Substitutions in a nanobody against an S100-Z-like protein

The target is protein S100-Z-like from Pseudophryne corroboree, or possibly one domain of it.

Target sequence: MPTQLETALEEMIAVFYEFSKQEGNQNLLTKGELQKLLQEELKLPEWTQKDPSYVDIILKTVDENKDGQVSFEEYAKLVSRLIQSYHDFNQ

Starting nanobody, numbered sequentially along the chain: QVQLVESGGGLVQAGGSLRLSCAASGITSSIYATAWYRQDPGKQRALVARIYSSGSTDYDDSVKGRFTISRDNAKNTVHLQMNSLKPEDTAVYYCNALDGDELRHYWGQGTQVTVSS

Here is the predicted structure of the unmutated complex.
């Protein structure tokens, strides 16, 4: 049976593909798919509705090839930063 | 490293006004958003107002029309103008900044606001 951490990792991976398969290349997140992922999984709709540049800021920090899409490797780096962000917030 | 220093808290009678200030220093990256949170004893911090780098703002419904958040970019300072204060506005108010480059949060030390009836 998977451990708590193994379950969290499996769910993180599943979330990426659940959103990346919706349009375009099913192995990459488009900007629109990333925005939906952030809104639906992180419950941050007011941030994205009132300041859409948040998605652009995130893309700037993780989109290494500058094509406006996010690979799984870039998504994993984003998740690492979100863990730190949530940890900082709860200090 | 980024440091936030709040000022402007204190004791005020109901109906009065206070102006909170959050001065930032040590900034080496882009600040995406700065916000004021309040904390009641035994509760989690709750958003009061936020200003984004774009200039857009968010307010909790309980403070709309009474509180105004603003930014002075020349001084790296964010203000919360608190008008028509009510006893239920009594709380510790914290400044929070979100770094847009590394997604890091920074907190100030908090400033007490007390509104007497």
């Amino acid at each position: 049976m998977p451990t708590q951490l193994e379950t969290a990792l499996e769910e993180m991976i599943a979330v990426f593909y659940e959103f990346s398969k919706q349009e375009g290349n099913q192995n990459l997140l488009t900007k629109g798919e990333l925005q939906k992922l952030l809104q639906e999984e992180l419950k941050l709709p007011e941030w994205t509705q009132k300041d859409p540049s948040y998605v652009d800021i995130i893309l700037k920090t993780v989109d290494e090839n500058k094509d406006g899409q996010v690979s799984f490797e870039e998504y994993a780096k984003l998740v690492s930063r979100l863990i730190q962000s949530y940890h900082d917030f709860n200090q | 490293q980024v440091q936030l220093v709040e000022s402007g808290g204190g004791l005020v009678q109901a109906g009065g006004s206070l102006r909170l200030s959050c001065a930032a220093s040590g900034i080496t990256s882009s600040i995406y958003a700065t916000a004021w949170y309040r904390q009641d004893p035994g509760k989690q911090r709750a958003l009061v107002a936020r200003i984004y780098s774009s200039g857009s703002t968010d307010y909790d419904d309980s403070v709309k029309g009474r509180f105004t958040i603003s930014r002075d970019n020349a001084k790296n300072t964010v203000h919360l103008q608190m008008n028509s204060l009510k006893p239920e506005d009594t709380a510790v108010y914290y400044c929070n900044a979100l770094d847009g480059d590394e997604l890091r949060h920074y907190w100030g030390q908090g400033t007490q606001v007390t509104v007497s009836s």

Every structure and binding effect described here was computed, not measured.

The first candidate was H105R, in the binder's CDR3. H105 had rested against target S85, D88 and F89, hydrogen bonding to S85 and, through backbone, to D88. Placed in the starting design, the first baseline, H105R shifted predicted binding very unfavorably. No reliable pose emerged. A long, charged chain probably could not replace a compact ring here.

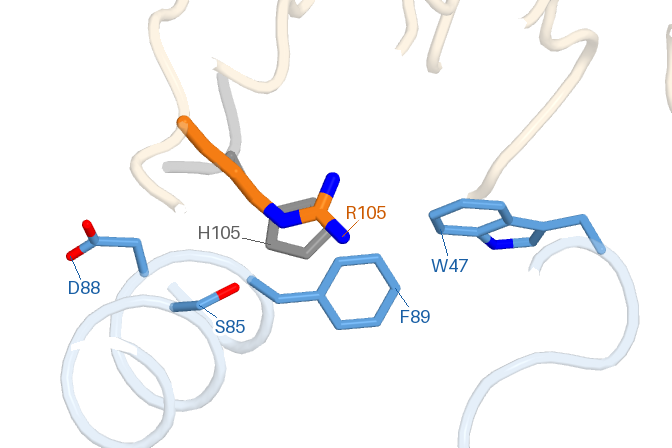
H105R near target W47, S85, D88 and F89, with the old side chain gray, the new one orange and target residues blue. Only one of the repeated predictions is pictured each time, with dashes for its possible hydrogen bonds; the text counts only contacts that most of the models share.

Next came R104E, at a CDR3 arginine that had formed a salt bridge with target D88. When introduced, it greatly impaired predicted binding. The model could not place the binder with confidence, plausibly because an attractive charge pair had become two repelling acids.

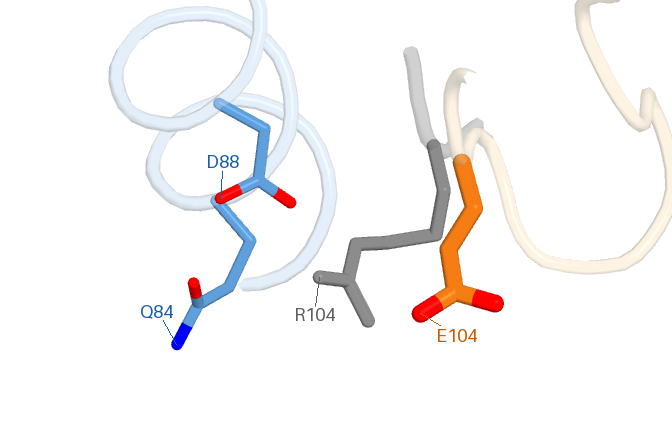
R104E near target Q84 and D88.

S54N+R104F changed a CDR2 serine with no steady target contact, along with the arginine paired with target D88. I read the prediction as a large loss for binding. The pose was uncertain. Losing the salt bridge again seemed the likely cause, though S54N was not tested alone.

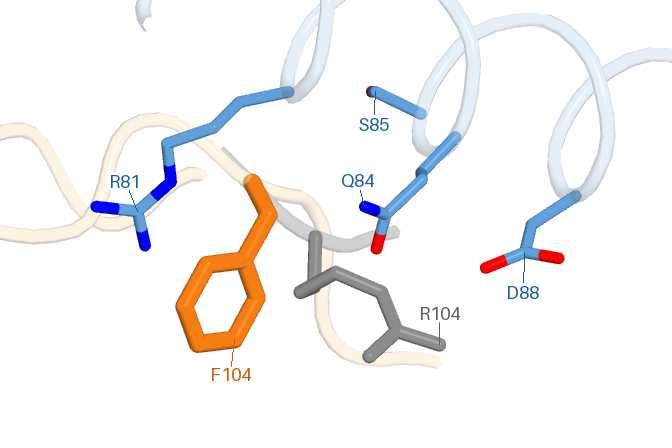
R104F near target R81, Q84, S85 and D88.

D101S+H105F altered two CDR3 residues. D101 had made a backbone hydrogen bond to target R81, and H105 had lain against target S85, D88 and F89. The pair shifted predicted binding favorably and became the baseline. S101 only grazed target T61, while F105 lost the S85 hydrogen bond, kept the histidine's other contacts and reached target W47. Binder W107 gained target Q91, and binder R50 left W47. A nonpolar ring may have suited the aromatic W47 and F89, but neither substitution was isolated.

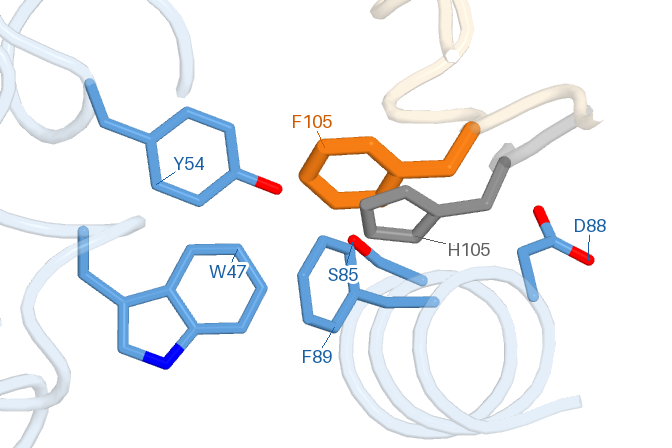
H105F near target W47, Y54, S85, D88 and F89.

F105W enlarged the ring that now touched target W47, S85, D88 and F89. In this binder, it was predicted to impair binding severely. No dependable pose was found, suggesting that the site lacked room for a double ring.

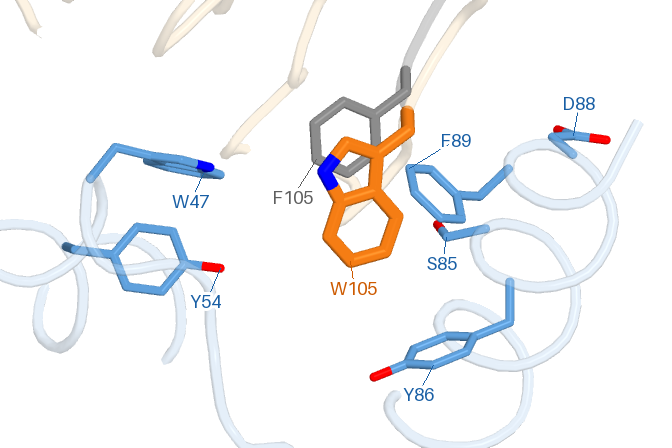
F105W near target W47, Y54, S85, D88 and F89.

Y52E+F105R replaced that same phenylalanine and a CDR2 tyrosine that had brushed target Q49, K50 and D51. By the prediction, this was a heavy loss. The binder had no convincing placement. Arginine had already fared poorly at 105, and an acid near target D51 may have added repulsion.

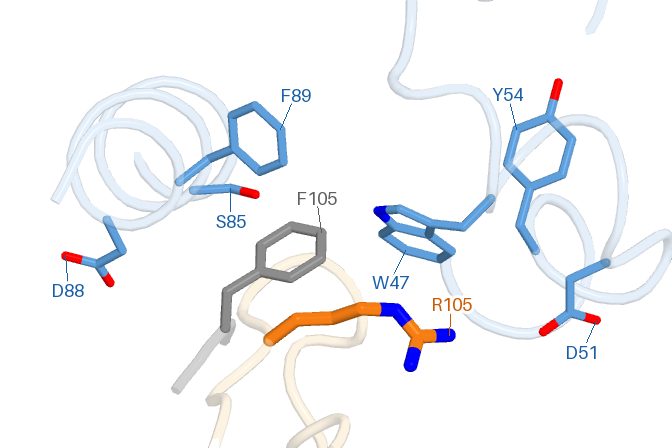
F105R near target W47, D51, S85, D88 and F89.

L103T shortened a CDR3 leucine nestled against target I58, T61 and R81. Placed in the baseline, it moved predicted binding sharply downward. The pose was unresolved. Threonine, smaller and more polar, probably filled this partly hydrophobic patch less well.

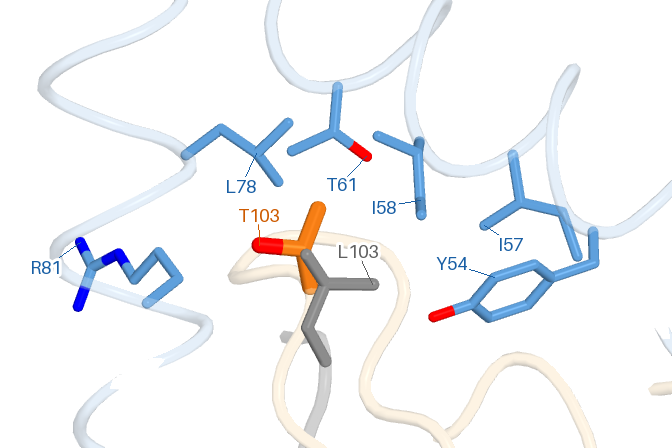
L103T near target I57, I58, T61, L78 and R81.

G100A added a methyl group where CDR3 had skimmed target I57 and T61. The substitution impaired predicted binding, and no trustworthy pose resulted. The loop may have needed glycine's flexibility or small size, though the contacts did not settle this.

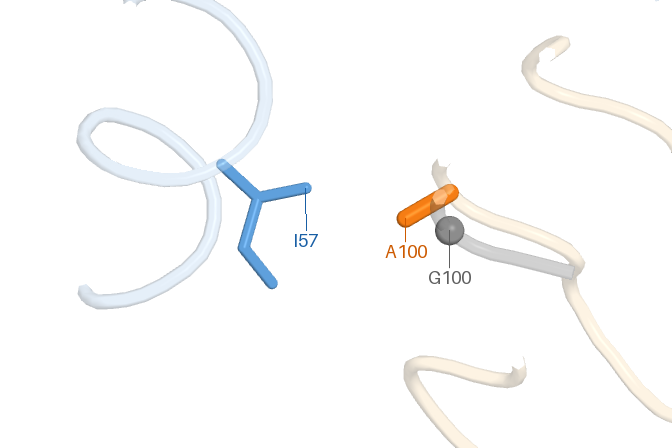
G100A near target I57.

Y32F+S54P changed a CDR1 tyrosine lying against target P52 and I57, and a CDR2 serine just touching target D51. I took the computed result as a loss for binding. With the pose in doubt, either the missing hydroxyl or proline's constraint on the backbone could have been responsible.

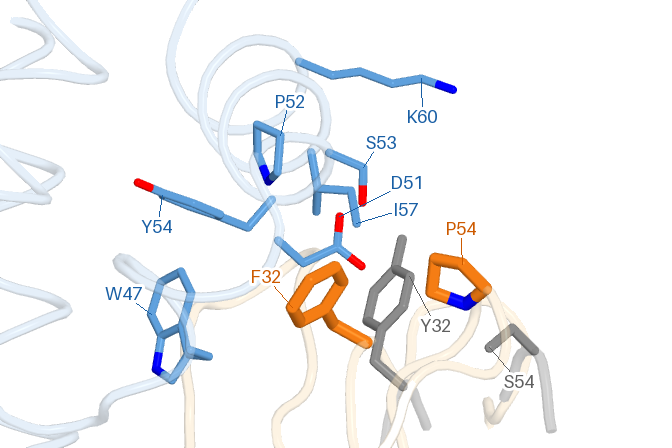
Y32F+S54P near target D51, P52, S53, Y54 and I57.

L98F replaced a CDR3 leucine that had leaned on target Y54. It shifted predicted binding very favorably and was carried into the baseline. F98 touched both Y54 and target W47. Its broad, flat ring probably covered these two aromatic side chains better than leucine could.

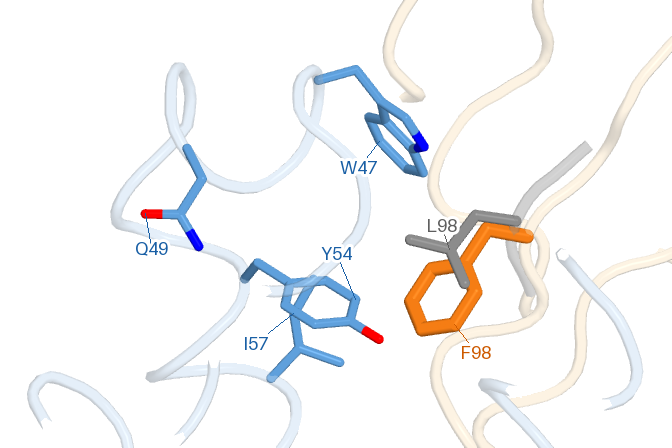
L98F near target W47, Q49, Y54 and I57.

L103F+R104Y made two CDR3 neighbors aromatic. L103 had contacted target I58, T61 and R81, with a backbone hydrogen bond to S85, while R104 had touched target Q84 and paired with D88. Together they greatly impaired predicted binding. No pose could be trusted. The lost salt bridge might have sufficed, so the effect of a larger residue at 103 remained unclear.

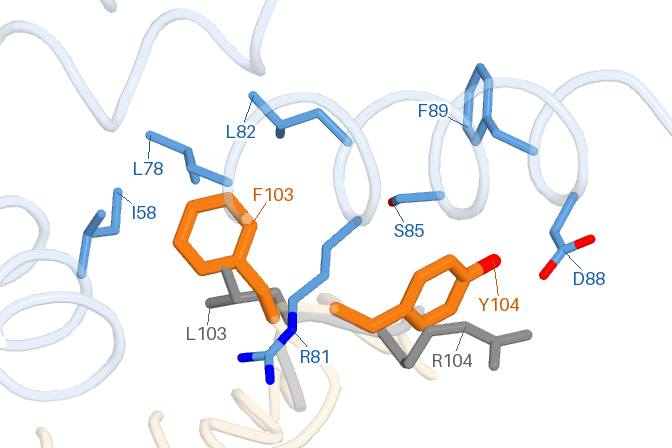
L103F+R104Y near target I58, R81, L82, S85 and D88.

Y32F was then tried alone. In this baseline, Y32 had hydrogen bonded to target D51 and S53 and rested on I57. The prediction amounted to a large loss. F32 touched target W47, D51 and I57 but made neither hydrogen bond, while binder F98 lost target Y54 and binder L103 lost target I58. The hydroxyl apparently helped seat the binder, CDR3 included.

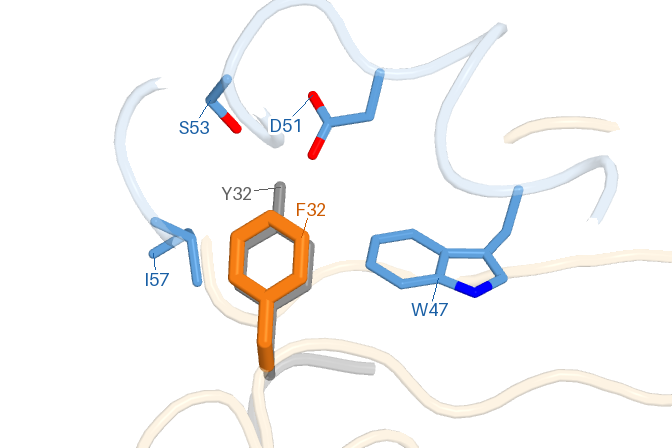
Y32F near target W47, D51, S53 and I57.

A33I+E102Q changed a CDR1 alanine without steady target contact and a CDR3 glutamate that had grazed target R81. The pair shifted predicted binding unfavorably. I33 reached target Y54 and I57, and Q102 still grazed R81. Binder R50 gained Y54 and binder F98 gained I57, but binder Y32 lost I57. Isoleucine may have displaced the tyrosine, or the glutamate's charge may have mattered. Added contacts alone did not ensure a better prediction.

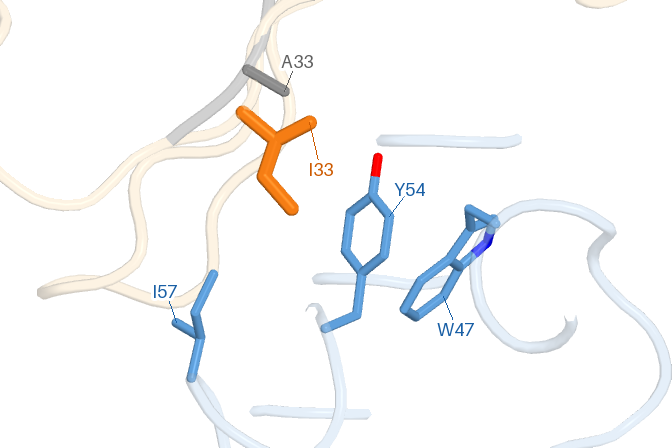
A33I near target W47, Y54 and I57.

F105Y added a hydroxyl to the ring set against target W47, S85, D88 and F89. It improved predicted binding and joined the baseline. Y105 kept those contacts and the backbone bond to D88, reached target P45 and hydrogen bonded to W47. Binder Y32 also gained contact with target D51, and binder Y52 with W47. Tyrosine seemed to preserve the single-ring fit while adding a polar anchor.

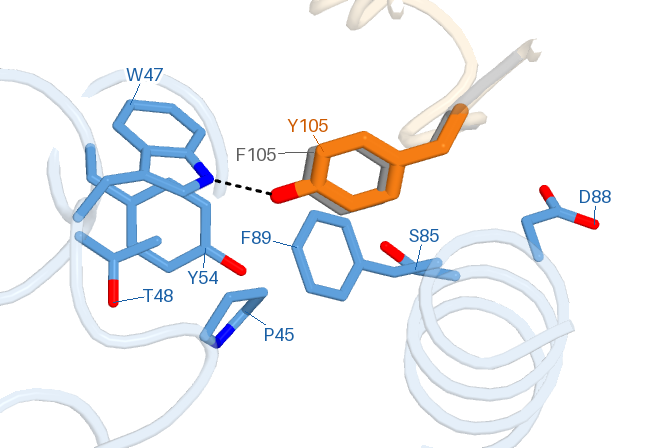
F105Y near target P45, W47, S85, D88 and F89.

Y105R exchanged that tyrosine, with its contacts to target P45, W47, S85, D88 and F89, for arginine. I counted it a major predicted loss. The pose shifted, leaving R105 only brushing P45. Binder Y37 lost target F89, and binder Y32 traded its usual D51 bond and I57 contact for target T48, S53 and the D51 backbone. The ring at 105 had probably helped orient the whole binder.

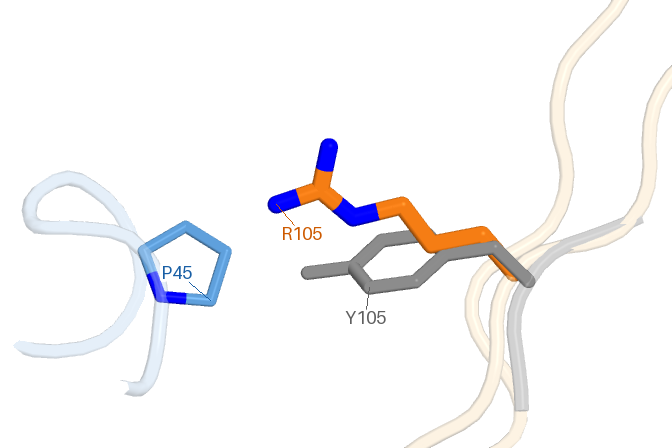
Y105R near target P45, with the old binder laid onto the new pose.

Y52W enlarged the CDR2 tyrosine lying against target W47 and D51. In the baseline, it shifted predicted binding strongly for the worse. W52 sat instead by target P45, E46 and Q49. Binder R50 moved from W47 to P45, binder F98 and Y105 gained E46, and binder Y32 lost W47 and D51. The bulkier ring likely disrupted the arrangement around W47.

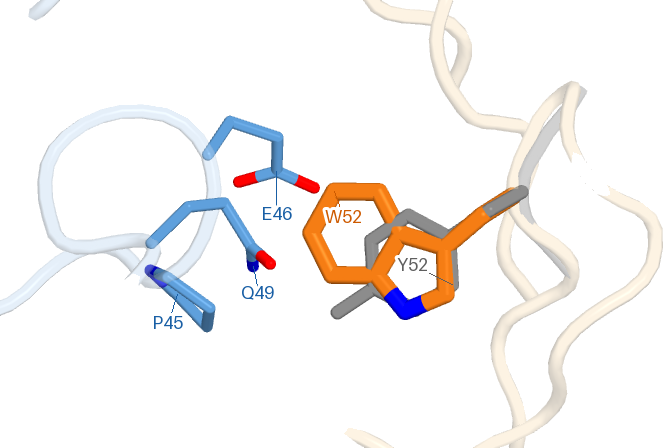
Y52W near target P45, E46 and Q49, with the old binder laid onto the new pose.

Y32R replaced the tyrosine that had touched target W47, D51 and I57 and hydrogen bonded to D51. It severely impaired predicted binding. R32 formed a salt bridge with D51 and touched target Y54 and I57. Binder R50 left W47 to pair with target E46, binder F98 lost Y54, and binder L103 swapped target I58 for W47. The new salt bridges apparently could not repay the disturbed packing. Taken with Y32F, this suggested that both ring and hydroxyl mattered.

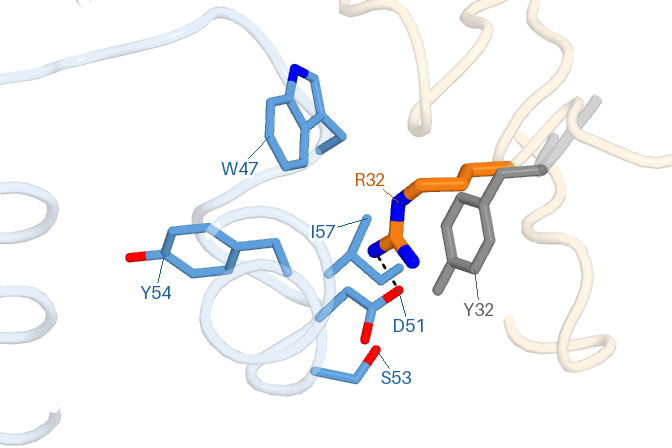
Y32R near target W47, D51, S53, Y54 and I57.

E102A+Y105D changed a glutamate with no steady target contact and the tyrosine spanning target P45, W47, S85, D88 and F89. As I read the prediction, it was a loss for binding. The pose shifted: A102 made a backbone hydrogen bond to S85, D105 had no lasting contact, and binder Y32 and Y37 changed contacts as with Y105R. That resemblance pointed to the missing ring, although E102A was not isolated.

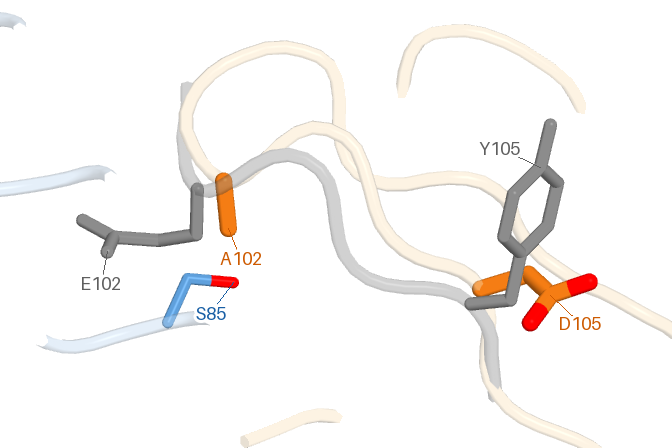
E102A+Y105D near target S85, with the old binder laid onto the new pose.

The best design carried L98F+D101S+H105Y. Its predicted binding was far better than the start's, and its interface was modelled with confidence.

Final sequence: QVQLVESGGGLVQAGGSLRLSCAASGITSSIYATAWYRQDPGKQRALVARIYSSGSTDYDDSVKGRFTISRDNAKNTVHLQMNSLKPEDTAVYYCNAFDGSELRYYWGQGTQVTVSS

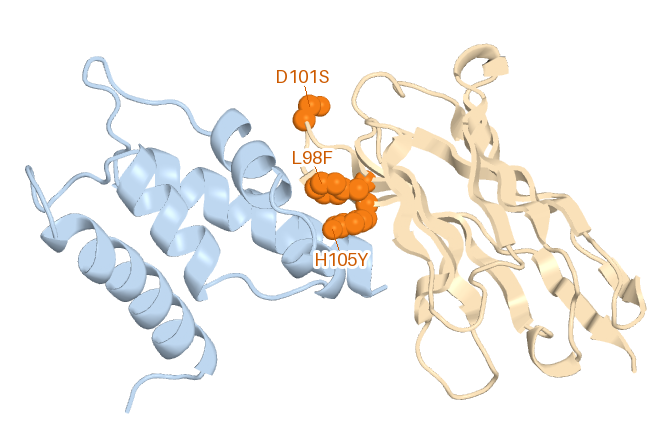
The final complex, with the target pale blue, the binder pale orange and side chains that differ from the start as orange spheres.

Overall, the predictions favored a binder that gathered aromatic rings around target W47. The best choices were phenylalanine at binder 98, spanning target W47 and Y54; tyrosine at 105, reaching from W47 to F89; and tyrosine at 32, hydrogen bonded to target D51. They also favored keeping binder Y52 by W47, L103 against target I58 and T61, R104 paired with target D88, and glycine at 100. Binder Y37 and W107, in the framework, covered target F89, and binder R50 touched W47, but these were never varied. The predictions argued against charged residues at 105, tryptophan at 52 or 105, a smaller polar residue at 103, replacing Y32, and giving up the positive charge at 104.